Fitting a nanobody to a polymorphic toxin domain

The site on this target, a polymorphic toxin type 30 domain-containing protein from Actinomycetes, poses a mixed chemical problem. Its strands offer greasy and aromatic side chains next to charged ones, while its loops include an acidic turn and a stretch rich in proline. A binder has to cover the nonpolar surface without leaving nearby polar groups short of hydrogen-bond partners.

Target sequence: MRALKPDPNGGAQKGIEYKRKDPETGNTVRLRVHDKDGTAPEGSNAANGDVYRISIGGRYQDEAGNLYHRQVHNPNSPNYNAAAANRTHIPWPSQHPLPY

Starting nanobody (VHH): EVQLQASGGGLVQAGGSLRLSCAASGRTFSIFSMAWFRQAPGKEREFVTAINIIGQVLSYTDSVKGRFTISRDNAKNTVYLEMNSLKPEDTAVYYCATSVKVFPRNPRDEEEYDYWGQGTQVTVSS

Folding the sequences together gives this model.
């Protein structure tokens, strides 16, 4: 587990990352937790507070476990889906202390 | 698709210590939290403690606080339960279980956990 560096452009300033590789598939499983991102779209989960994100083999997961394309956040991609992009930034539950 | 192997149980005198291990194998890439439950003879299975993949302890049942410590080794997909100051009432089969959620909504509820191990017996003599 490692600390994320502050974003010099006003994005997230605190965070951590956990990574591991699935030895059977070679997929990287990544969990990233970070504070409010000032560069995120207005009204999004990431703009409003601390969030965590899970990716498996580059695909992003929502709270229900659905996986979305690596380009789900990219407005210029045919895989773009703003609602799914927002759901894959899962709000940190306030009853649990932040890991940073 | 996930197999859990609990080990480290045994017979110990009151006041003693044991360390349980639970190793996960199979499709372990989606395991984001792990828990210990226990079942004493003639009783319902009860929650003991749980930890998530980032190392946050989700809960301890009150009767083990200060005596039991949960920890994890994510490289080995293994969770541990360090049990100190053991009492006869800690005698039970200890089961480990896994969840796909980093924060199960009700971490003390058995229904939050998808895969279960066979358990390991802990017997604390007076």
């Amino acid at each position: 587990m490692r600390a994320l560096k502050p974003d010099p452009n006003g994005g997230a300033q605190k965070g951590i990352e956990y990574k591991r590789k699935d030895p059977e598939t070679g997929n990287t499983v990544r969990l990233r937790v970070h504070d409010k991102d000032g560069t995120a779209p207005e009204g999004s989960n990431a703009a409003n507070g601390d969030v965590y994100r899970i990716s498996i083999g580059g695909r992003y997961q929502d709270e229900a476990g659905n996986l979305y394309h690596r380009q789900v956040h990219n407005p210029n991609s045919p895989n773009y889906n703003a609602a799914a992009a927002n759901r894959t930034h899962i709000p940190w539950p306030s009853q649990h202390p932040l890991p940073y | 698709e996930v197999q859990l192997q609990a080990s480290g149980g045994g017979l110990v005198q009151a006041g003693g210590s044991l360390r349980l291990s639970c190793a996960a194998s199979g499709r372990t890439f989606s395991i984001f939290s792990m828990a210990w439950f226990r079942q004493a003879p003639g009783k319902e299975r009860e929650f003991v403690t749980a930890i998530n993949i980032i190392g946050q302890v989700l809960s301890y049942t009150d009767s083990v606080k200060g005596r039991f410590t949960i920890s994890r080794d994510n490289a080995k997909n293994t969770v541990y339960l360090e049990m100190n100051s053991l009492k006869p009432e800690d005698t039970a089969v200890y089961y480990c279980a896994t969840s796909v959620k980093v924060f199960p909504r009700n971490p003390r509820d058995e229904e939050e956990y998808d895969y279960w191990g066979q358990g390991t017996q802990v017997t604390v003599s007076s």

However plausible they look, the structures and binding effects here are all computed, and none is measured. Residues are numbered sequentially along each chain, without an antibody numbering scheme. Every swap is made in the binder, whose three recognition loops are CDR1, CDR2 and CDR3, and each variant is built on the running best and compared with it.

What happens on swapping phenylalanine 32 to tryptophan and phenylalanine 103 to methionine? Phe32, in CDR1, rests on the target's Val29 and Ile54. Phe103, in CDR3, lies against the target's Tyr52, Trp92, Pro93 and His96.

Result: The pair is predicted to be neutral, and the starting design stays. Met103 keeps the same partners, and Trp32 adds the target's Leu31, but the binder's Phe29 and Ile54 lose some packing. The gains and losses may cancel.

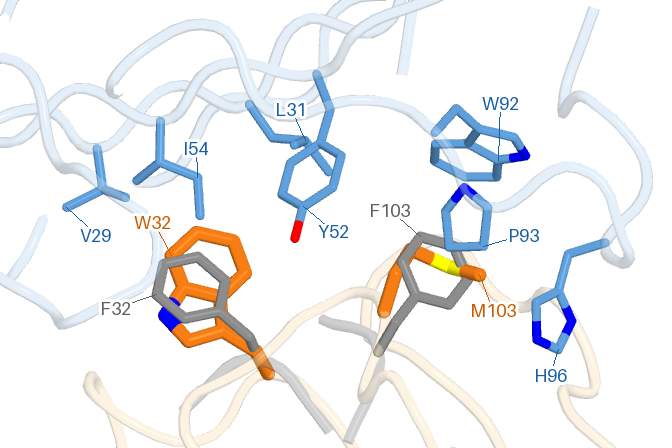
Phenylalanine 32 to tryptophan and phenylalanine 103 to methionine near the target's Val29, Tyr52 and Trp92, with old side chains gray, new ones orange and target residues blue. In every panel, a dashed line is a polar contact in that particular model; a bond that most other predictions lack is treated as absent in the text.

How does leucine 58 to serine fare? This CDR2 leucine only grazes the target's His96.

Result: A large predicted gain makes this the running best. Ser58 has no steady hold on the target, but over in CDR1, Gly26 and Thr28 gain hydrogen bonds to the target's Glu24 and Asp22, respectively. The benefit seems indirect: shedding a bulky side chain may let the binder settle differently.

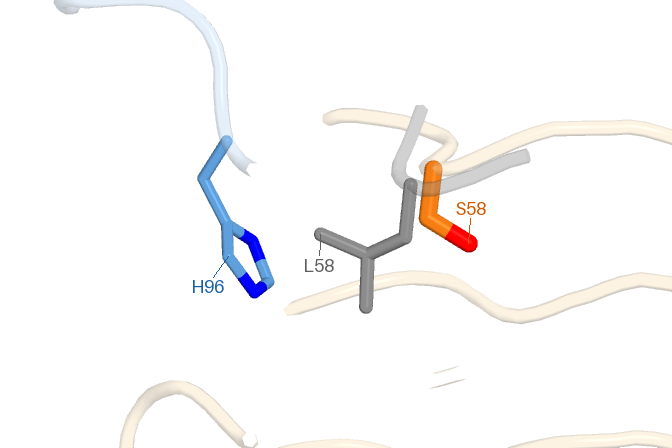
Leucine 58 to serine beside the target's His96.

What about arginine 105 to proline in CDR3? The arginine forms a salt bridge with the target's Glu63, leans on Pro93 and bonds through its backbone to Gln95.

Result: The variant ranks far lower. Pro105 keeps none of these contacts steadily. Proline cannot pair with an acid and also restricts the backbone, so both charge and loop shape may suffer.

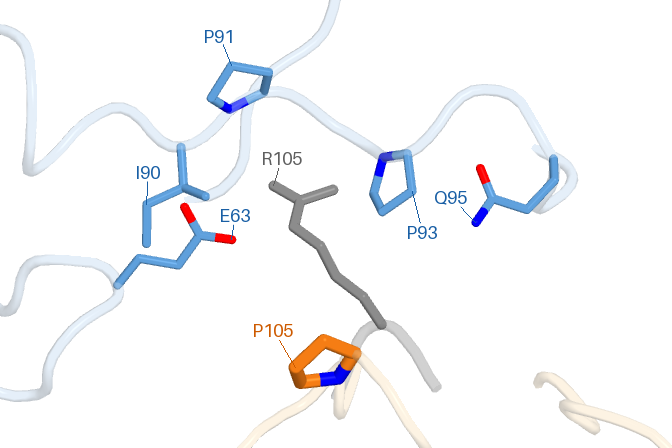
Arginine 105 to proline near the target's Glu63, Pro93 and Gln95.

What does phenylalanine 29 to aspartate do? This CDR1 ring sits against the target's Asp22 and Ile56.

Result: The prediction is about level, so the swap is not kept. Asp29 retains both neighbors and adds hydrogen bonds to the target's Thr25 and Asn27, while CDR2 loses contacts with the target's His96, Pro97 and Pro99. Polar bonding apparently can stand in for the ring.

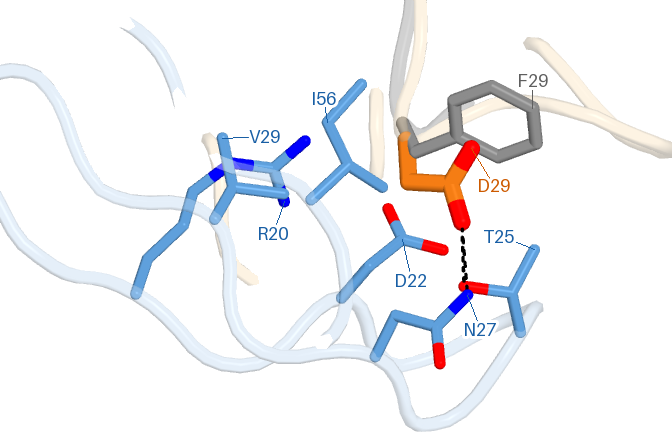
Phenylalanine 29 to aspartate among the target's Asp22, Thr25, Asn27 and Ile56.

How does the binder respond to phenylalanine 103 to asparagine? In the running best, the ring touches the target's Leu31, Tyr52, Trp92, Pro93 and His96.

Result: It comes out far behind in the prediction. Asn103 reaches only Trp92, Pro93 and His96 of that group, and CDR1 loses its bonds to the target's Asp22 and Glu24. So short a polar side chain may fill this spot poorly.

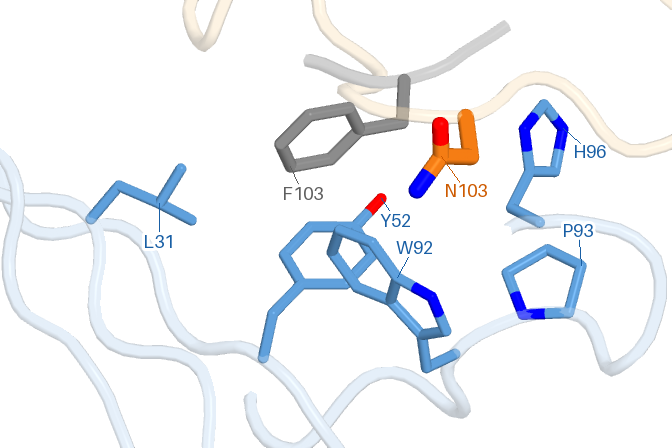
Phenylalanine 103 to asparagine near the target's Leu31, Tyr52, Trp92 and His96.

And glutamine 56 to valine? This CDR2 glutamine lies against the target's Pro97 and hydrogen-bonds to its backbone.

Result: The predicted loss is large. Val56 sits on the target's Trp92 and His96 instead, and the binder's Asn52 loses its bond to His96. Valine's side chain cannot form a hydrogen bond, and its nonpolar contact seems a poor replacement.

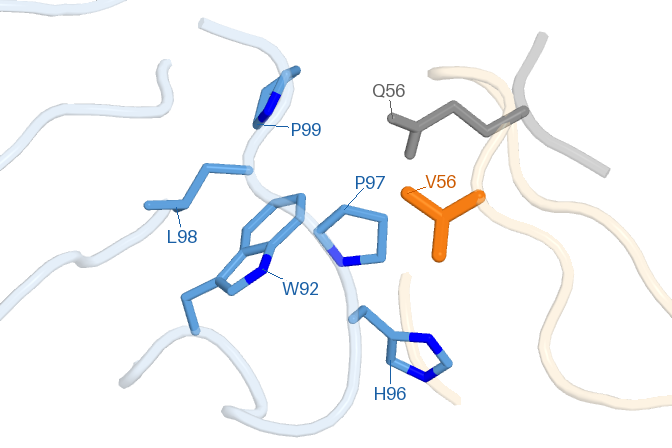
Glutamine 56 to valine beside the target's Trp92, His96 and Pro97.

What follows from phenylalanine 32 to methionine? At this stage, the ring's steady partner is the target's Ile54.

Result: The variant ranks about the same and is set aside. Met32 has no lasting target contact, while the binder's Asn74 and Asn106 gain hydrogen bonds to the target's Arg20 and Gln95, respectively. As tryptophan was also tolerated in the earlier pair, position 32 seems undemanding.

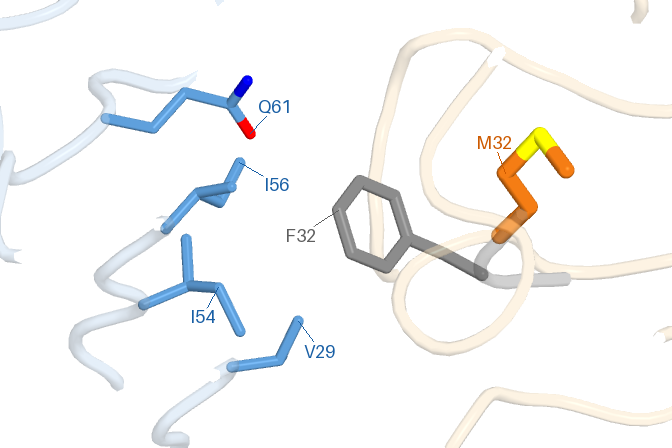
Phenylalanine 32 to methionine near the target's Val29 and Ile54.

What is the effect of phenylalanine 29 to tyrosine? The swap adds a hydroxyl to the ring that meets the target's Asp22 and Ile56.

Result: It is predicted to be strongly deleterious. Tyr29 keeps those neighbors and adds the target's Val29 but gains no hydrogen bond, and CDR1 loses its hold on the target's Glu24. The longer side chain may push the loop out of place.

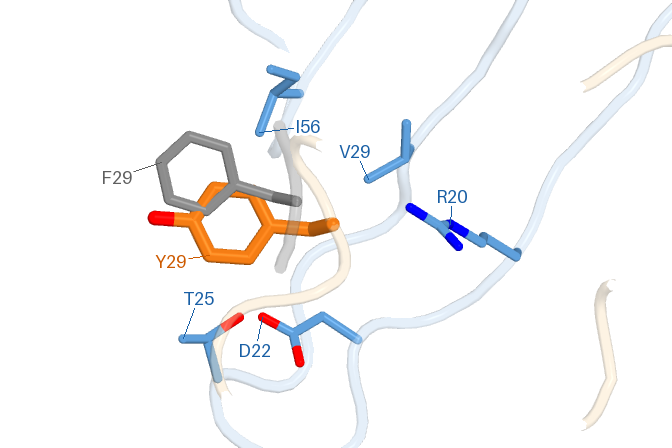
Phenylalanine 29 to tyrosine near the target's Asp22, Val29 and Ile56.

How do isoleucine 54 to leucine and serine 58 to leucine work together in CDR2? The binder's Ile54 touches the target's Met1, Tyr18 and Pro99, while Ser58 has no regular partner.

Result: This variant ranks lower. Leu54 moves onto the target's Leu31 and Trp92, Leu58 brushes His96, and CDR1's bonds to the target's Asp22 and Glu24 disappear. Undoing the earlier serine swap could explain this, so Leu54's share is unclear.

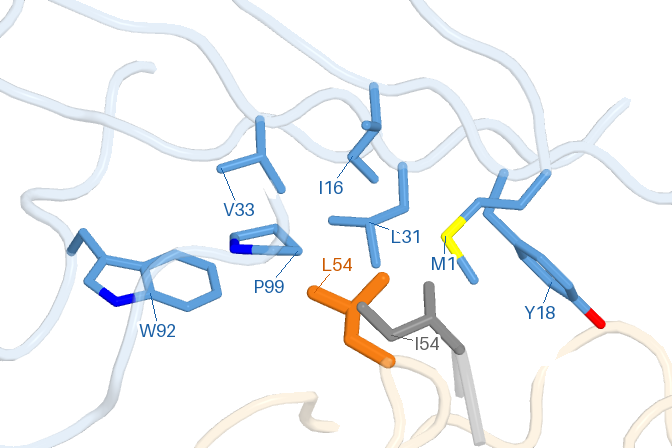
Isoleucine 54 to leucine among the target's Met1, Tyr18, Leu31, Trp92 and Pro99.

What comes of valine 100 to leucine with phenylalanine 103 to glutamine, both in CDR3? Val100 scarcely reaches the target's Gln61, while Phe103 spans the target's Leu31, Tyr52, Trp92, Pro93 and His96.

Result: The pair comes out ahead in the prediction and becomes the running best. Leu100 skims more of the target, including Glu63, Ala64 and Gly65. Gln103 keeps Trp92, Pro93 and His96, just as asparagine did, so that contact pattern does not explain the gain. Glutamine's extra length may matter, but neither swap can be credited alone.

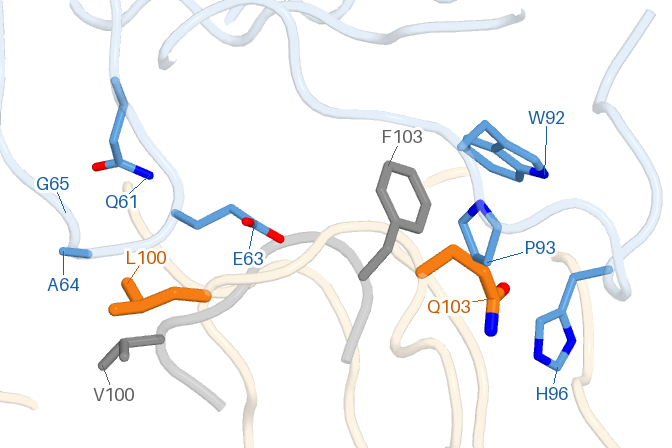
Valine 100 to leucine and phenylalanine 103 to glutamine near the target's Gln61, Glu63, Trp92 and His96.

What does serine 30 to proline bring? This CDR1 serine hydrogen-bonds to the target's Gln61.

Result: The swap brings a predicted loss. The binder adopts a different pose, with Pro30 against the target's Tyr52 and Pro93 and its backbone bonded to His96. Removing the hydroxyl and stiffening the loop may both disfavor the earlier arrangement.

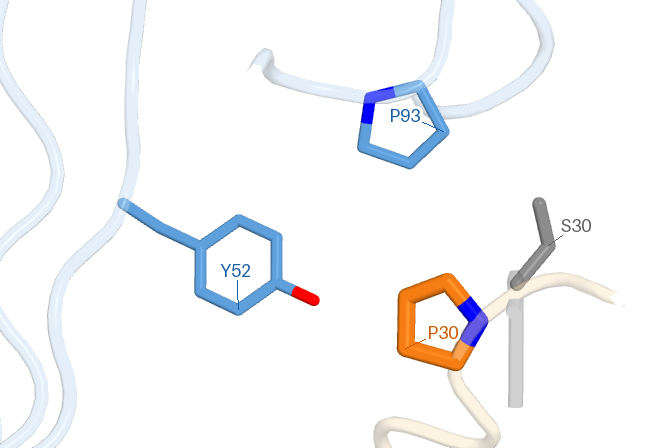
Serine 30 to proline near the target's Tyr52 and Pro93, with the old binder overlaid on the new pose.

How does glutamine 103 to tryptophan turn out? The glutamine nestles against the target's Trp92, Pro93 and His96.

Result: The variant falls far behind in the prediction. Trp103 has the same partners despite its bulk, while the binder's Thr28 loses its bond to the target's Asp22 and CDR2 gives up contact with the target's Leu31 and Pro99. Accommodating the large ring may disturb the other loops.

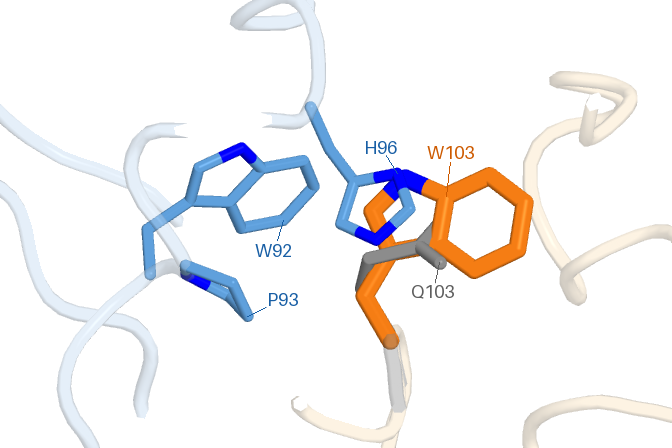
Glutamine 103 to tryptophan beside the target's Trp92, Pro93 and His96.

What about valine 102 to phenylalanine? This CDR3 valine sits among the target's Leu31, Tyr52, Ile54 and Trp92, with its backbone bonded to Tyr52.

Result: It ranks much lower. Phe102 reaches the target's Val33 but loses the target's Ile54 and the backbone bond, and the whole binder shifts. This nonpolar hollow probably suits a compact side chain better than a ring.

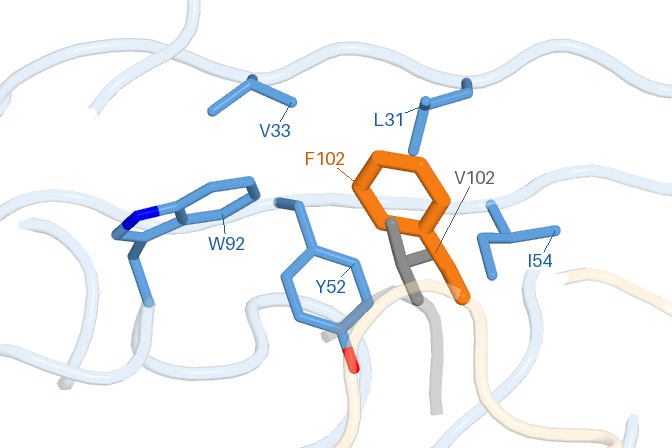
Valine 102 to phenylalanine among the target's Leu31, Val33, Tyr52, Ile54 and Trp92.

How does phenylalanine 29 to aspartate fare with Leu100 and Gln103 in place? The ring now contacts the target's Asp22, Thr25 and Ile56.

Result: Here the swap is predicted to be beneficial, and it joins the running best. Asp29 keeps those neighbors and hydrogen-bonds to the target's Thr25 and Asn27, whose hydroxyl and amide groups can suit a carboxylate. The same bonds formed when the swap was neutral, but this time CDR2 holds on to the target's Pro99, which may help explain the difference.

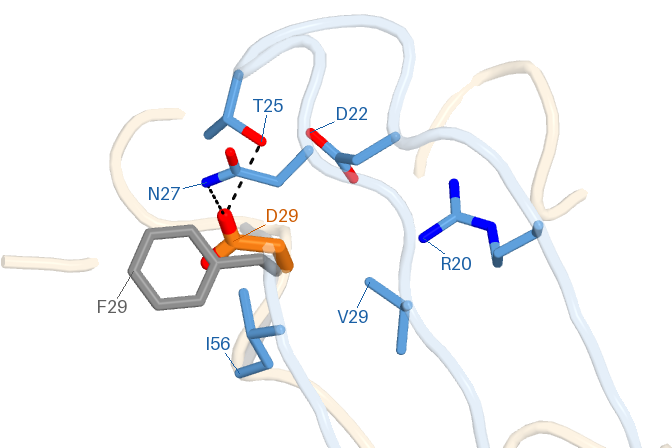
Phenylalanine 29 to aspartate near the target's Asp22, Thr25, Asn27 and Ile56.

What happens with leucine 100 to glycine and lysine 101 to arginine in CDR3? Leu100 lightly touches the target's Ile54, Gln61, Glu63, Ala64 and Gly65, and Lys101 grazes the target's Tyr52 and Glu63.

Result: The pair is predicted to be deleterious, even though Arg101 and the binder's Arg105 both gain salt bridges to the target's Glu63. Gly100 only brushes the target's Ile54 and Gln61. Glycine may loosen the loop by more than the charge pairs repay, though the swaps are not separated.

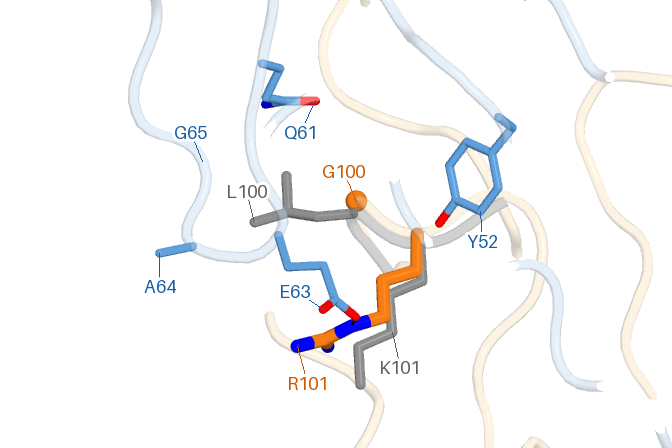
Leucine 100 to glycine and lysine 101 to arginine near the target's Tyr52, Gln61 and Glu63.

What do glutamine 56 to phenylalanine and valine 102 to glutamine do? Gln56 bonds to the backbone of the target's Pro97 and rests on Pro99, while Val102 occupies the hollow by the target's Leu31, Tyr52, Ile54 and Trp92.

Result: The predicted loss is large, and the model cannot place the binder reliably, so no new contacts can be described. One swap removes a hydrogen-bonding group and the other puts an amide at a greasy spot. Either could be responsible.

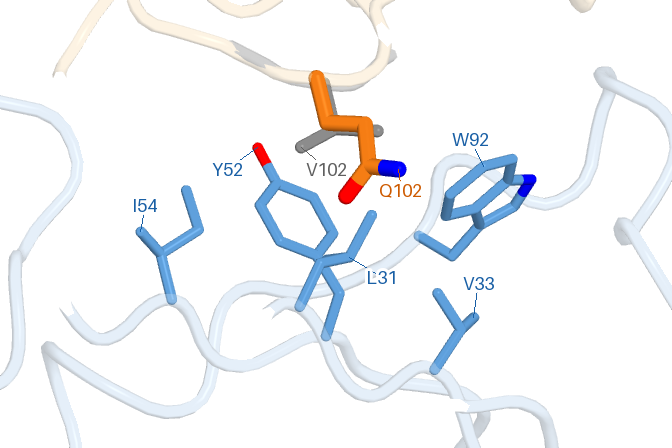
Valine 102 to glutamine near the target's Leu31, Tyr52 and Trp92, with the variant overlaid on the earlier design's pose.

How about isoleucine 54 to leucine with glutamine 103 to phenylalanine? The binder's Ile54 meets the target's Met1, Tyr18 and Pro99, and Gln103 meets the target's Trp92, Pro93 and His96.

Result: The variant comes out behind in the prediction. Leu54 trades Met1 and Pro99 for the target's Leu31 and Trp92, and Phe103 adds the target's Tyr52. Meanwhile, the binder's Gln56 and Val102 lose their hydrogen bonds to the target's Pro97 and Tyr52. Those bonds may be worth more than the new packing, but neither swap is isolated.

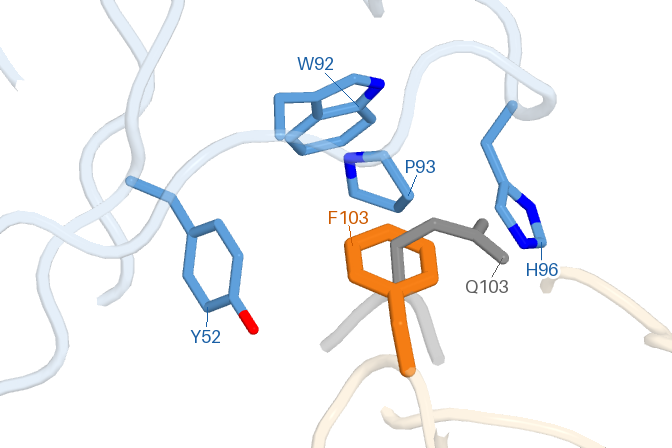
Glutamine 103 to phenylalanine beside the target's Tyr52, Trp92, Pro93 and His96.

What follows from glutamine 56 to arginine and glutamine 103 to tyrosine? Gln56 engages the target's Pro97 and Pro99, and Gln103 the target's Trp92, Pro93 and His96.

Result: The pair ranks far lower, and its placement is too uncertain to read contacts from. Both side chains grow and may crowd the target's proline-rich loop, although their separate effects are unknown.

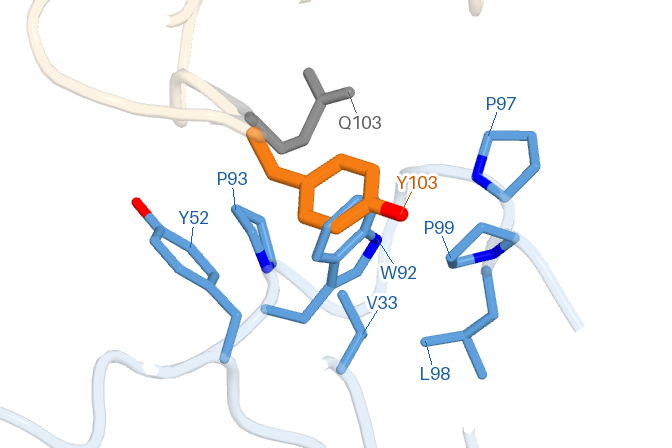
Glutamine 103 to tyrosine near the target's Tyr52, Trp92 and Pro93, with the variant overlaid on the earlier design's pose.

The overall best design carries leucine 58 to serine, valine 100 to leucine, phenylalanine 103 to glutamine and phenylalanine 29 to aspartate. It ranks far higher than the start, and its interface is predicted with confidence.

Final sequence: EVQLQASGGGLVQAGGSLRLSCAASGRTDSIFSMAWFRQAPGKEREFVTAINIIGQVSSYTDSVKGRFTISRDNAKNTVYLEMNSLKPEDTAVYYCATSLKVQPRNPRDEEEYDYWGQGTQVTVSS

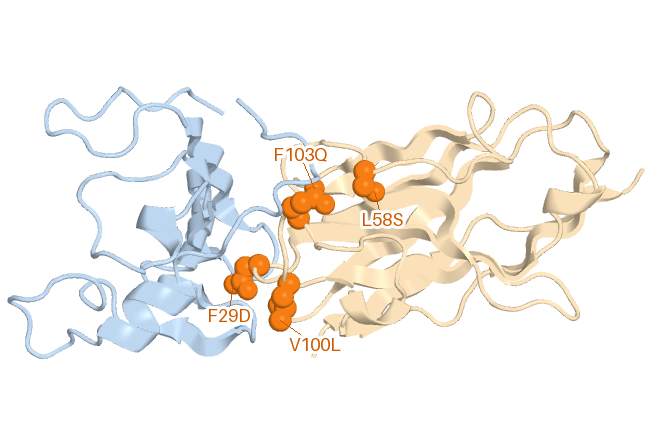
The whole final complex, with the target pale blue, the binder pale orange and the side chains that differ from the start as orange spheres.

For this target, the predictions favor hydrogen bonds around a compact nonpolar center. At the acidic turn, the binder's Gly26 backbone, Thr28 and Asp29 bond to the target's Glu24, Asp22, Thr25 and Asn27, and the framework's Asn74 and Asn77 both bond to the target's Arg20. In the center, a small branched side chain at binder position 102 suits the hollow formed by the target's Leu31, Tyr52, Ile54 and Trp92. The binder's Ile53 and Ile54 cover the target's Tyr18, while position 32 tolerates more than one large nonpolar residue.

Along the proline-rich loop, the predictions favor glutamine at binder position 56 to bond with the target's Pro97 backbone, arginine at 105 by the target's Pro93 and Gln95, and glutamine at 103 together with leucine at 100. Serine is preferred over leucine at 58, despite having no steady target contact. The predictions argue against proline at 30 or 105, tyrosine at 29, valine at 56, phenylalanine at 102, and asparagine or tryptophan at 103, and against adding bulk at the expense of the surrounding hydrogen bonds.